# Designing a minibinder against the FtsK gamma domain-containing protein

Target, FtsK gamma domain-containing protein (possibly a single domain): MTEYDNYFQAAAILVVQRQMSNTSLIQRKFRIGYNRAGRIVNQLEEAGIVGKFKGAAPRDVLIKDIVSLEERLSDMELGEQRLSDPCWDNREWI

Starting minibinder: PSFEEVMYEYGSEEERDAVGNAIVAIVDEVEARFGISEEEEIELLEALQKIAAKEIVRIKENQ

The two are predicted to dock like this:
């Protein structure tokens, strides 16, 4: 069972608002240690909020706005996934 | 290279905390004492990280 850091949701909001996945941003915002901030970033990756570590480049921020983030976090709390829902949804036309 | 990359490539878990925390402490103290703007805080943080990363790589490559 993965137990998320107490700052996980606040960090997710920060990253999405800033569109920036910098470990030191989280460290400074919450006044926590560098390694704890790094673990939070890994949790954000696990949750699909940021992309994988890219070496020299910062991780991509995968969630574009707070509404999408709230939907993602809600799905995680309920543990529900819609595996049958394909990417052919035409919502992008709206 | 980015500071994060350098820390993961060259730093032990203890060293990453030590260096990362020290840099943030400098930025926090500058903000607390001199009242710099949020943009200036970010610029200072990035500058310190860039210097530290550059010197760590230089030291490791000369070992």
């Amino acid at each position: 069972m993965t137990e998320y850091d107490n700052y996980f949701q606040a960090a997710a909001i920060l990253v999405v608002q800033r569109q920036m996945s910098n470990t030191s941003l989280i460290q400074r915002k919450f006044r926590i240690g560098y390694n704890r901030a790094g673990r939070i970033v890994n949790q954000l990756e696990e949750a699909g909020i940021v992309g994988k570590f890219k070496g020299a480049a910062p991780r991509d921020v995968l969630i574009k706005d707070i509404v999408s983030l709230e939907e993602r976090l809600s799905d995680m709390e309920l543990g529900e996934q819609r595996l049958s829902d394909p990417c052919w949804d035409n919502r992008e036309w709206i | 290279p980015s500071f994060e990359e350098v820390m993961y490539e060259y730093g032990s878990e203890e060293e990453r905390d030590a260096v990362g925390n020290a840099i943030v402490a400098i930025v926090d103290e500058v903000e607390a004492r001199f009242g710099i703007s949020e943009e200036e805080e970010i610029e200072l943080l990035e500058a310190l990280q860039k210097i530290a990363a550059k010197e760590i790589v230089r030291i490791k490559e000369n070992q």

All structures and binding effects here are computed estimates that await experimental confirmation.

## 1. E to P at position 38

If the binder carried E to P at position 38, in helix 3, would its predicted binding get stronger?

Result: No, it stays about the same. The starting design has no reliable placement on the target. The proline rests against target W93 without evident benefit, so the starting design remains the parent sequence.

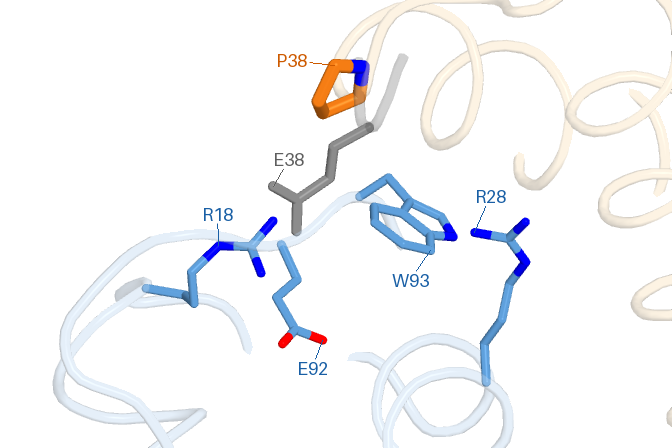
E to P at position 38, with the old side chain gray, the new one orange, and target R18, R28, E92 and W93 blue. Throughout, dashed lines are the polar contacts of just the one model drawn; a bond that most other predictions lack is treated as absent in the text.

## 2. N to L at position 21

With N to L at position 21, in helix 2, would you expect a stronger or weaker binder?

Result: Weaker, by prediction. Neither the parent sequence nor this more hydrophobic mutant docks convincingly, so contacts cannot explain the decline. We drop the substitution.

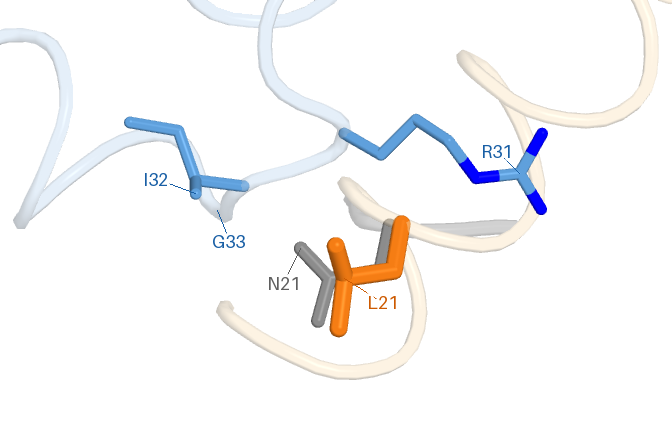
N to L at position 21 near target R31, I32 and G33, with the old binder overlaid on the new pose.

## 3. D to W at position 28

Going by predicted binding, would we regret ordering D to W at position 28, in helix 2?

Result: Not really; it is essentially unchanged. The tryptophan lies against target R28 and R31, as aromatic rings often do with arginine, but the parent sequence stays.

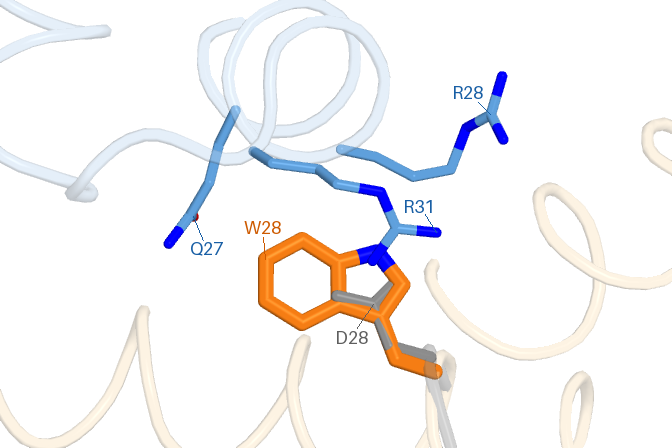
D to W at position 28 near target Q27, R28 and R31, with the old binder overlaid on the new pose.

## 4. Q to E at position 49

True or false: Q to E at position 49, in helix 3, strengthens predicted binding?

Result: True, it improves greatly. The previously unsettled binder takes a defined position, with E49 hydrogen bonding to target N22 and S24 and nestling against the latter. A carboxylate accepts hydrogen bonds more strongly than an amide, which may anchor the helix. This mutant becomes the parent sequence.

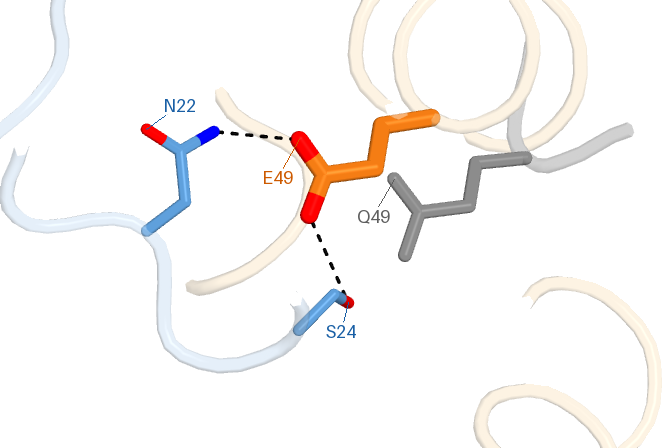
Q to E at position 49, beside target N22 and S24.

## 5. G to K at position 20

Is the mutant with G to K at position 20, in helix 2, predicted to bind less well than the parent sequence?

Result: Yes, far less well. The glycine just grazes target Q27 and Y34, and with lysine no dependable complex emerges. There is probably too little room for a long side chain. Glycine stays.

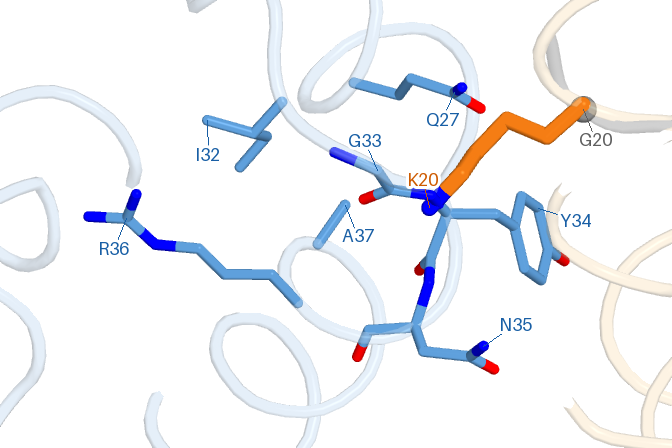
G to K at position 20 near target Q27, Y34 and N35, with the mutant overlaid on the earlier pose.

## 6. N to D at position 21, E to D at position 38

Would N to D at position 21, together with E to D at position 38, make predicted binding worse or better?

Result: Better. Binder D21 keeps the hydrogen bond to target Q27, and D38 keeps the packing and salt bridge with target R18. Elsewhere, binder E31 gains a salt bridge to target R28, while binder E41 pairs with target R18 and touches L25. Binder E39 loses target R18, binder E46 loses its packing against target M20, and binder S2 loses its backbone-to-backbone bond with target G55.

The acids may now fit the target's arginines better, though neither substitution can be credited alone. Both are carried forward.

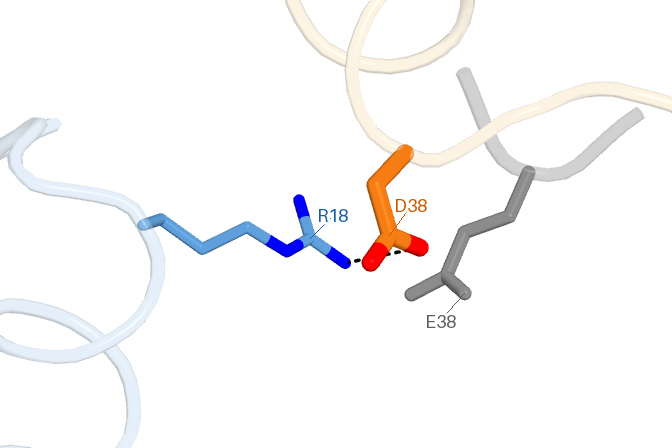
E to D at position 38, beside target R18.

## 7. E to S at position 46

If the binder carried E to S at position 46, in helix 3, would its modelled binding get stronger?

Result: No, it stays about level. The glutamate only brushes target M20 and N22, and serine only brushes M20, suggesting a peripheral position. The parent sequence stands.

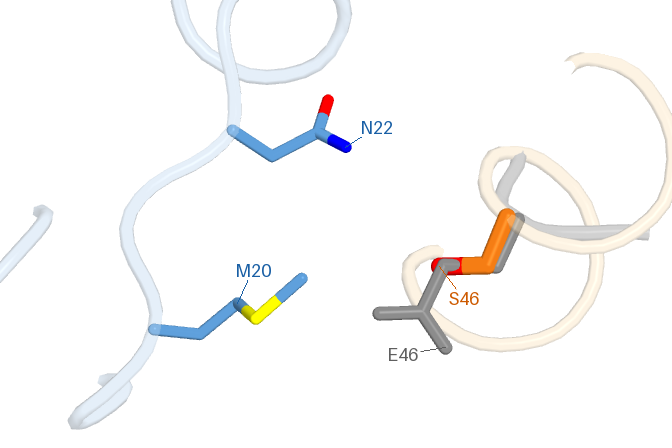
E to S at position 46, near target M20 and N22.

## 8. S to K at position 2, E to M at position 4

With S to K at position 2 and E to M at position 4, would you expect a stronger or weaker binder?

Result: Much weaker, by prediction. Binder S2, in the opening loop, hydrogen bonds to the backbone of target G55. Binder E4, in helix 1, lies against target F53 and pairs with R59. The mutant has no trustworthy placement, perhaps partly because methionine cannot form that salt bridge. Neither substitution is kept.

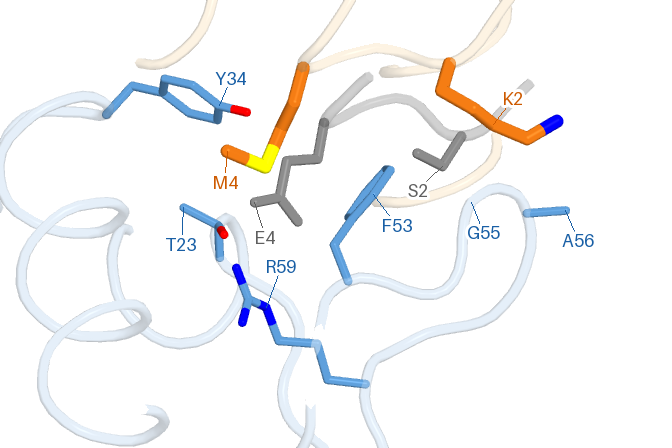
S to K at position 2 and E to M at position 4, near target F53, G55 and R59.

## 9. G to Y at position 20

Going by predicted binding, would we regret ordering G to Y at position 20?

Result: Probably; it gets far worse. With tyrosine where glycine skims target Q27 and Y34, the binder no longer docks reliably. An aromatic ring fares like the charged lysine, which points to size as the problem. We keep glycine.

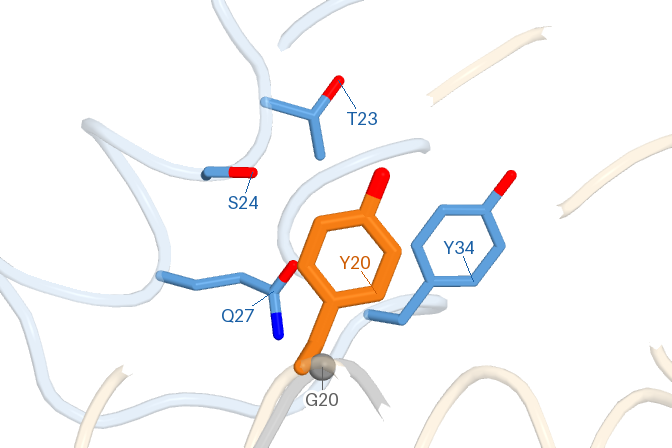
G to Y at position 20, near target T23, S24, Q27 and Y34.

## 10. S to N at position 2, E to Y at position 41

True or false: S to N at position 2 plus E to Y at position 41 strengthens predicted binding?

Result: False; it weakens sharply, and the placement becomes uncertain. In the parent sequence, which stays, S2 bonds to the backbone of target G55, while E41 in helix 3 bridges target R18 and R28 and touches L25. Losing that charge is a plausible cause, but the substitutions are not tested separately.

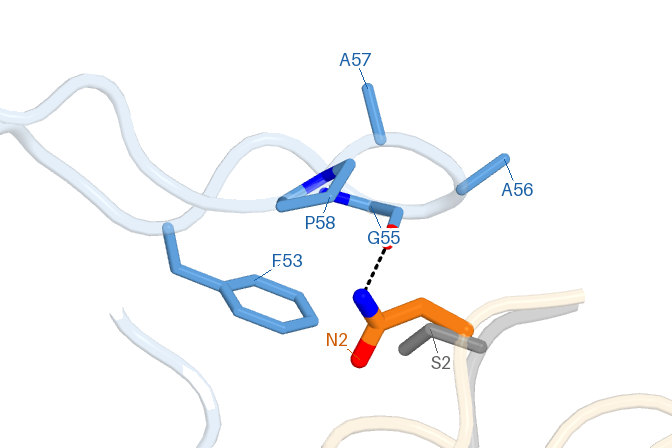
S to N at position 2, near target F53, G55 and A56.

## 11. V to N at position 24, V to I at position 27

Is the mutant with V to N at position 24 and V to I at position 27, both in helix 2, predicted to bind less well?

Result: Yes, far less well. Binder I27 touches target R28 as valine does, but N24 trades packing against target Q27 and R28 for a backbone hydrogen bond to R28. Binder R16 and D21 lose their hydrogen bonds to target N35 and Q27, and binder D38 its packing against target R18. Although binder E41 gains packing against target R28, the helix seems less well seated. Both valines stay.

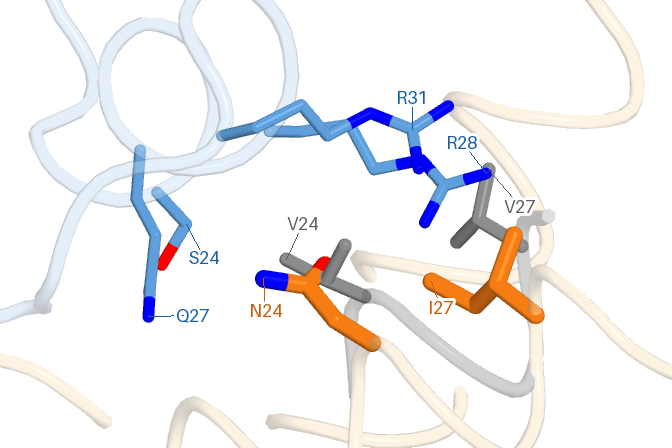
V to N at position 24 and V to I at position 27, near target Q27, R28 and R31.

## 12. E to D at position 5

Would E to D at position 5, in helix 1, make computed binding worse or better?

Result: Neither. Both acids lean on target F53, so the extra methylene apparently matters little. The parent sequence is unchanged.

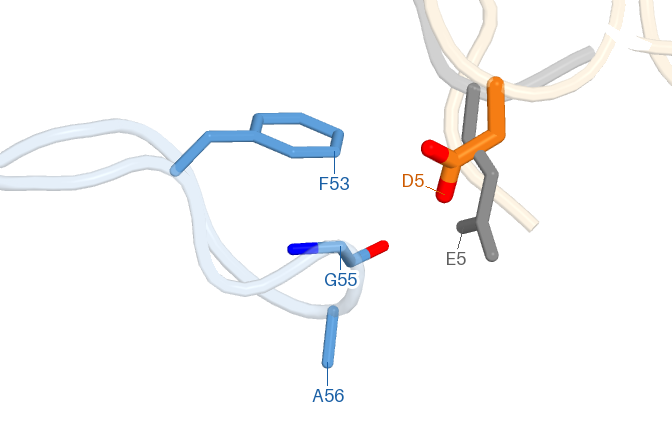
E to D at position 5, near target F53, G55 and A56.

## 13. V to Y at position 24

If the binder carried V to Y at position 24, would its predicted binding get stronger?

Result: No, it weakens greatly. Valine fits against target Q27 and R28, whereas the tyrosine mutant finds no convincing arrangement. The ring is probably too bulky, and valine stays.

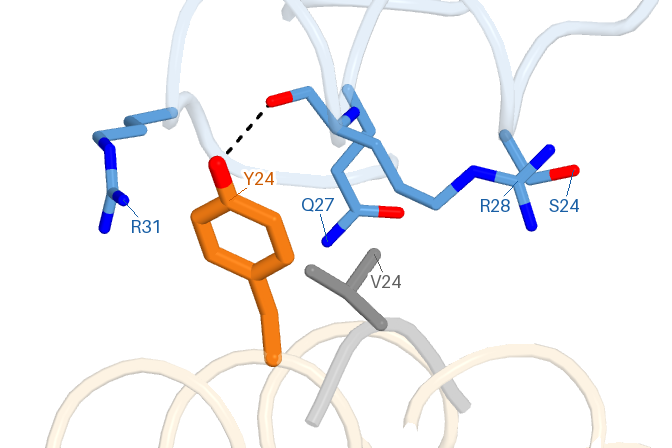
V to Y at position 24, near target S24, Q27, R28 and R31.

## 14. D to Y at position 17, L to M at position 45

With D to Y at position 17 and L to M at position 45, would you expect a stronger or weaker binder?

Result: Far weaker in the model, with no settled docking. Binder D17, in helix 2, hydrogen bonds to the backbone of target Y34 and N35 and to the N35 side chain. Binder L45, in helix 3, covers target S24 and L25. Tyrosine is unlikely to reproduce the aspartate's network, though methionine may also contribute. We discard both.

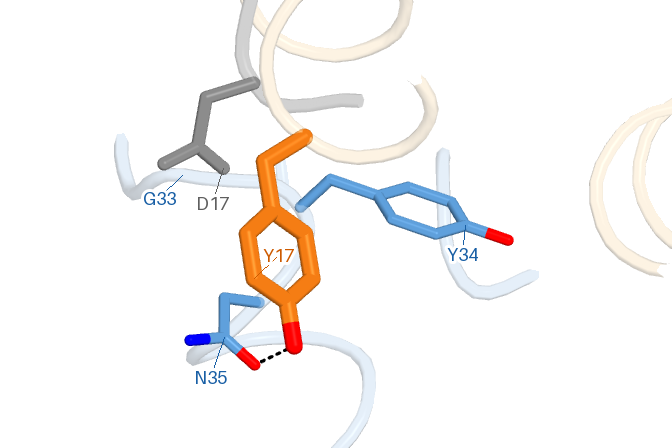
D to Y at position 17, near target G33, Y34 and N35.

## 15. E to Q at position 4, I to E at position 42

Going by predicted binding, would we regret ordering E to Q at position 4 with I to E at position 42?

Result: Probably; it gets much worse. Binder Q4 still touches target F53 but exchanges the R59 salt bridge for a hydrogen bond to T23. In helix 3, binder E42 leaves target M20 and adds a salt bridge to R18. Binder E41 loses its own bridge to that arginine, and both it and L45 lose target L25. The new acid may simply compete with its neighbour. Neither substitution is kept.

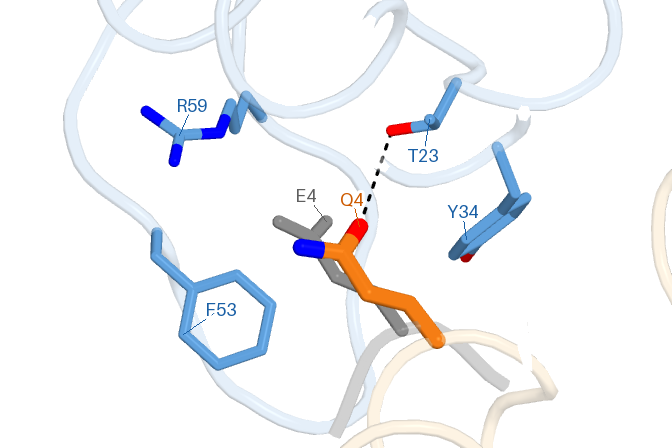
E to Q at position 4, near target T23, F53 and R59.

## 16. E to N at position 4, E to K at position 31

True or false: E to N at position 4 plus E to K at position 31, in helix 2, strengthens predicted binding?

Result: False; it falls steeply, leaving no reliable complex. The substitutions remove the acids paired with target R59 and R28, respectively, and lysine may also repel R28. Either could be responsible, and both glutamates stay.

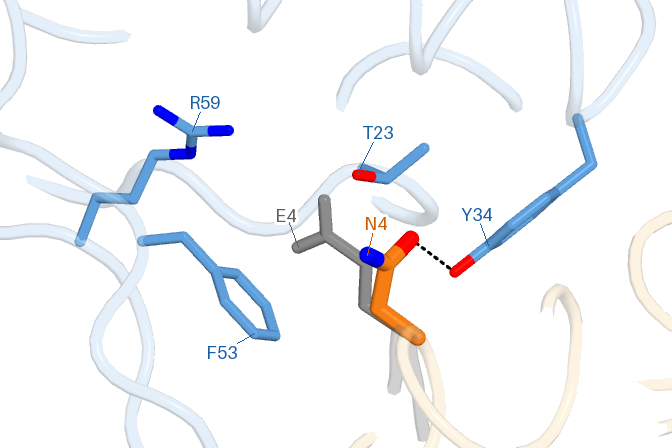
E to N at position 4, near target T23, F53 and R59.

## 17. R to K at position 16, G to A at position 20

Is the mutant with R to K at position 16 and G to A at position 20, both in helix 2, predicted to bind less well?

Result: Yes, far less well, and its position is unresolved. Binder R16 lies against target N35 and hydrogen bonds to it. Lysine may miss that bond, or even alanine may crowd target Q27 and Y34. We retain the parent sequence.

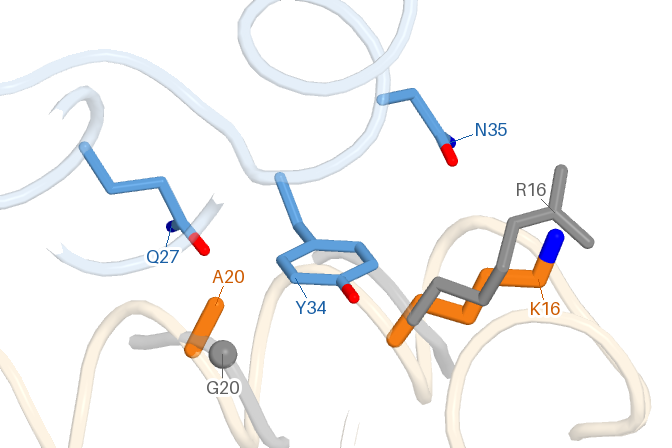
R to K at position 16 and G to A at position 20, near target Q27, Y34 and N35.

## 18. D to N at position 17, V to D at position 27

Would D to N at position 17 with V to D at position 27 make modelled binding worse or better?

Result: Much worse, without a credible docking. Asparagine may weaken the aspartate's bonds to target Y34 and N35, while an acid at position 27 may not replace valine's packing against target R28. We cannot separate the effects, and keep neither substitution.

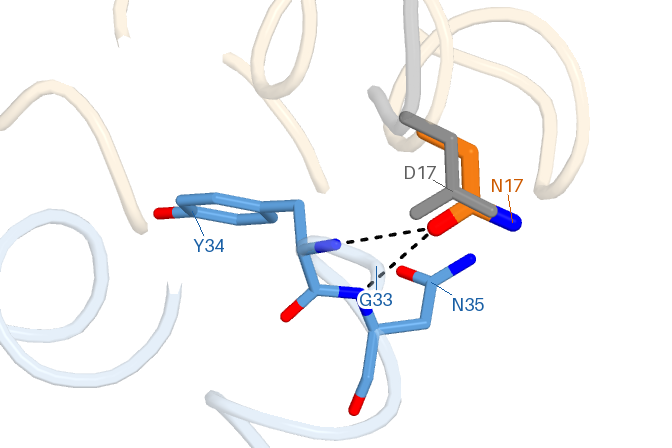
D to N at position 17, near target G33, Y34 and N35.

## 19. E to A at position 5, L to I at position 45

If the binder carried E to A at position 5 and L to I at position 45, would its predicted binding get stronger?

Result: Yes, it would. Binder A5 keeps target F53 and adds contact with G55, while binder I45 keeps target L25 but gives up S24. Binder S2 regains its backbone-to-backbone bond with target G55. The small alanine may let the chains approach more closely, though neither substitution is tested alone. Both are carried forward.

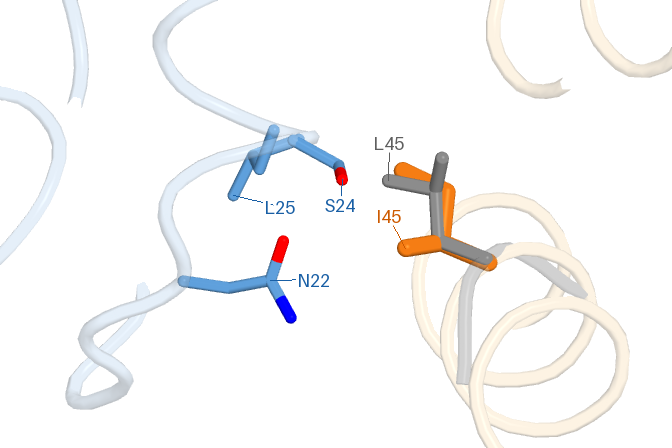
L to I at position 45, near target N22, S24 and L25.

## What this target wants from a binder

The best design is mutant 19, which carries A5, D21, D38, I45 and E49 and is predicted to bind far better than the start, with a confidently modelled interface.

Final minibinder: PSFEAVMYEYGSEEERDAVGDAIVAIVDEVEARFGISDEEEIELIEALEKIAAKEIVRIKENQ

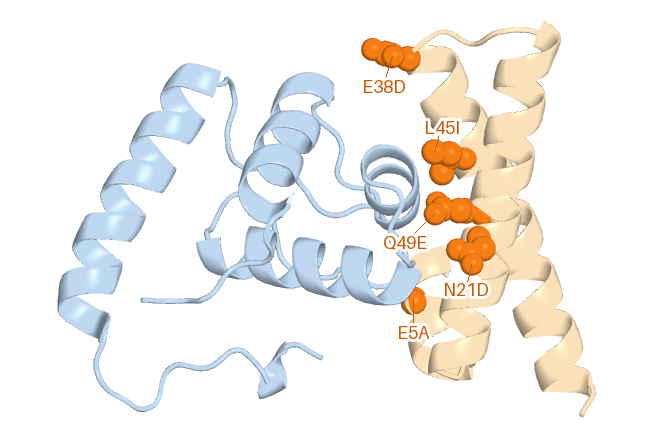
The final complex, with the target pale blue, the binder pale orange, and side chains that differ from the start as orange spheres.

The predictions favor acids facing the target's arginines: binder E4 for target R59, and binder D28, E31, D38 and E41 for the patch of target R18, R28 and R31. They also favor carboxylates as hydrogen bond acceptors. Binder E49, facing target N22 and S24, gives the only gain traced to a single substitution, while D17 engages target Y34 and N35, and D21 engages target Q27. Binder S2 and R16 add bonds to target G55 and N35.

For packing, the predictions favor modest nonpolar side chains at binder positions 5, 24, 27, 42 and 45, with binder F3 and M7 against target Y34, and glycine at position 20.

They disfavor bulk at binder positions 20 and 24. Paired substitutions also argue, less conclusively, against removing the acids at positions 4, 17, 31 and 41, or putting new acids in place of the nonpolar residues at 27 and 42.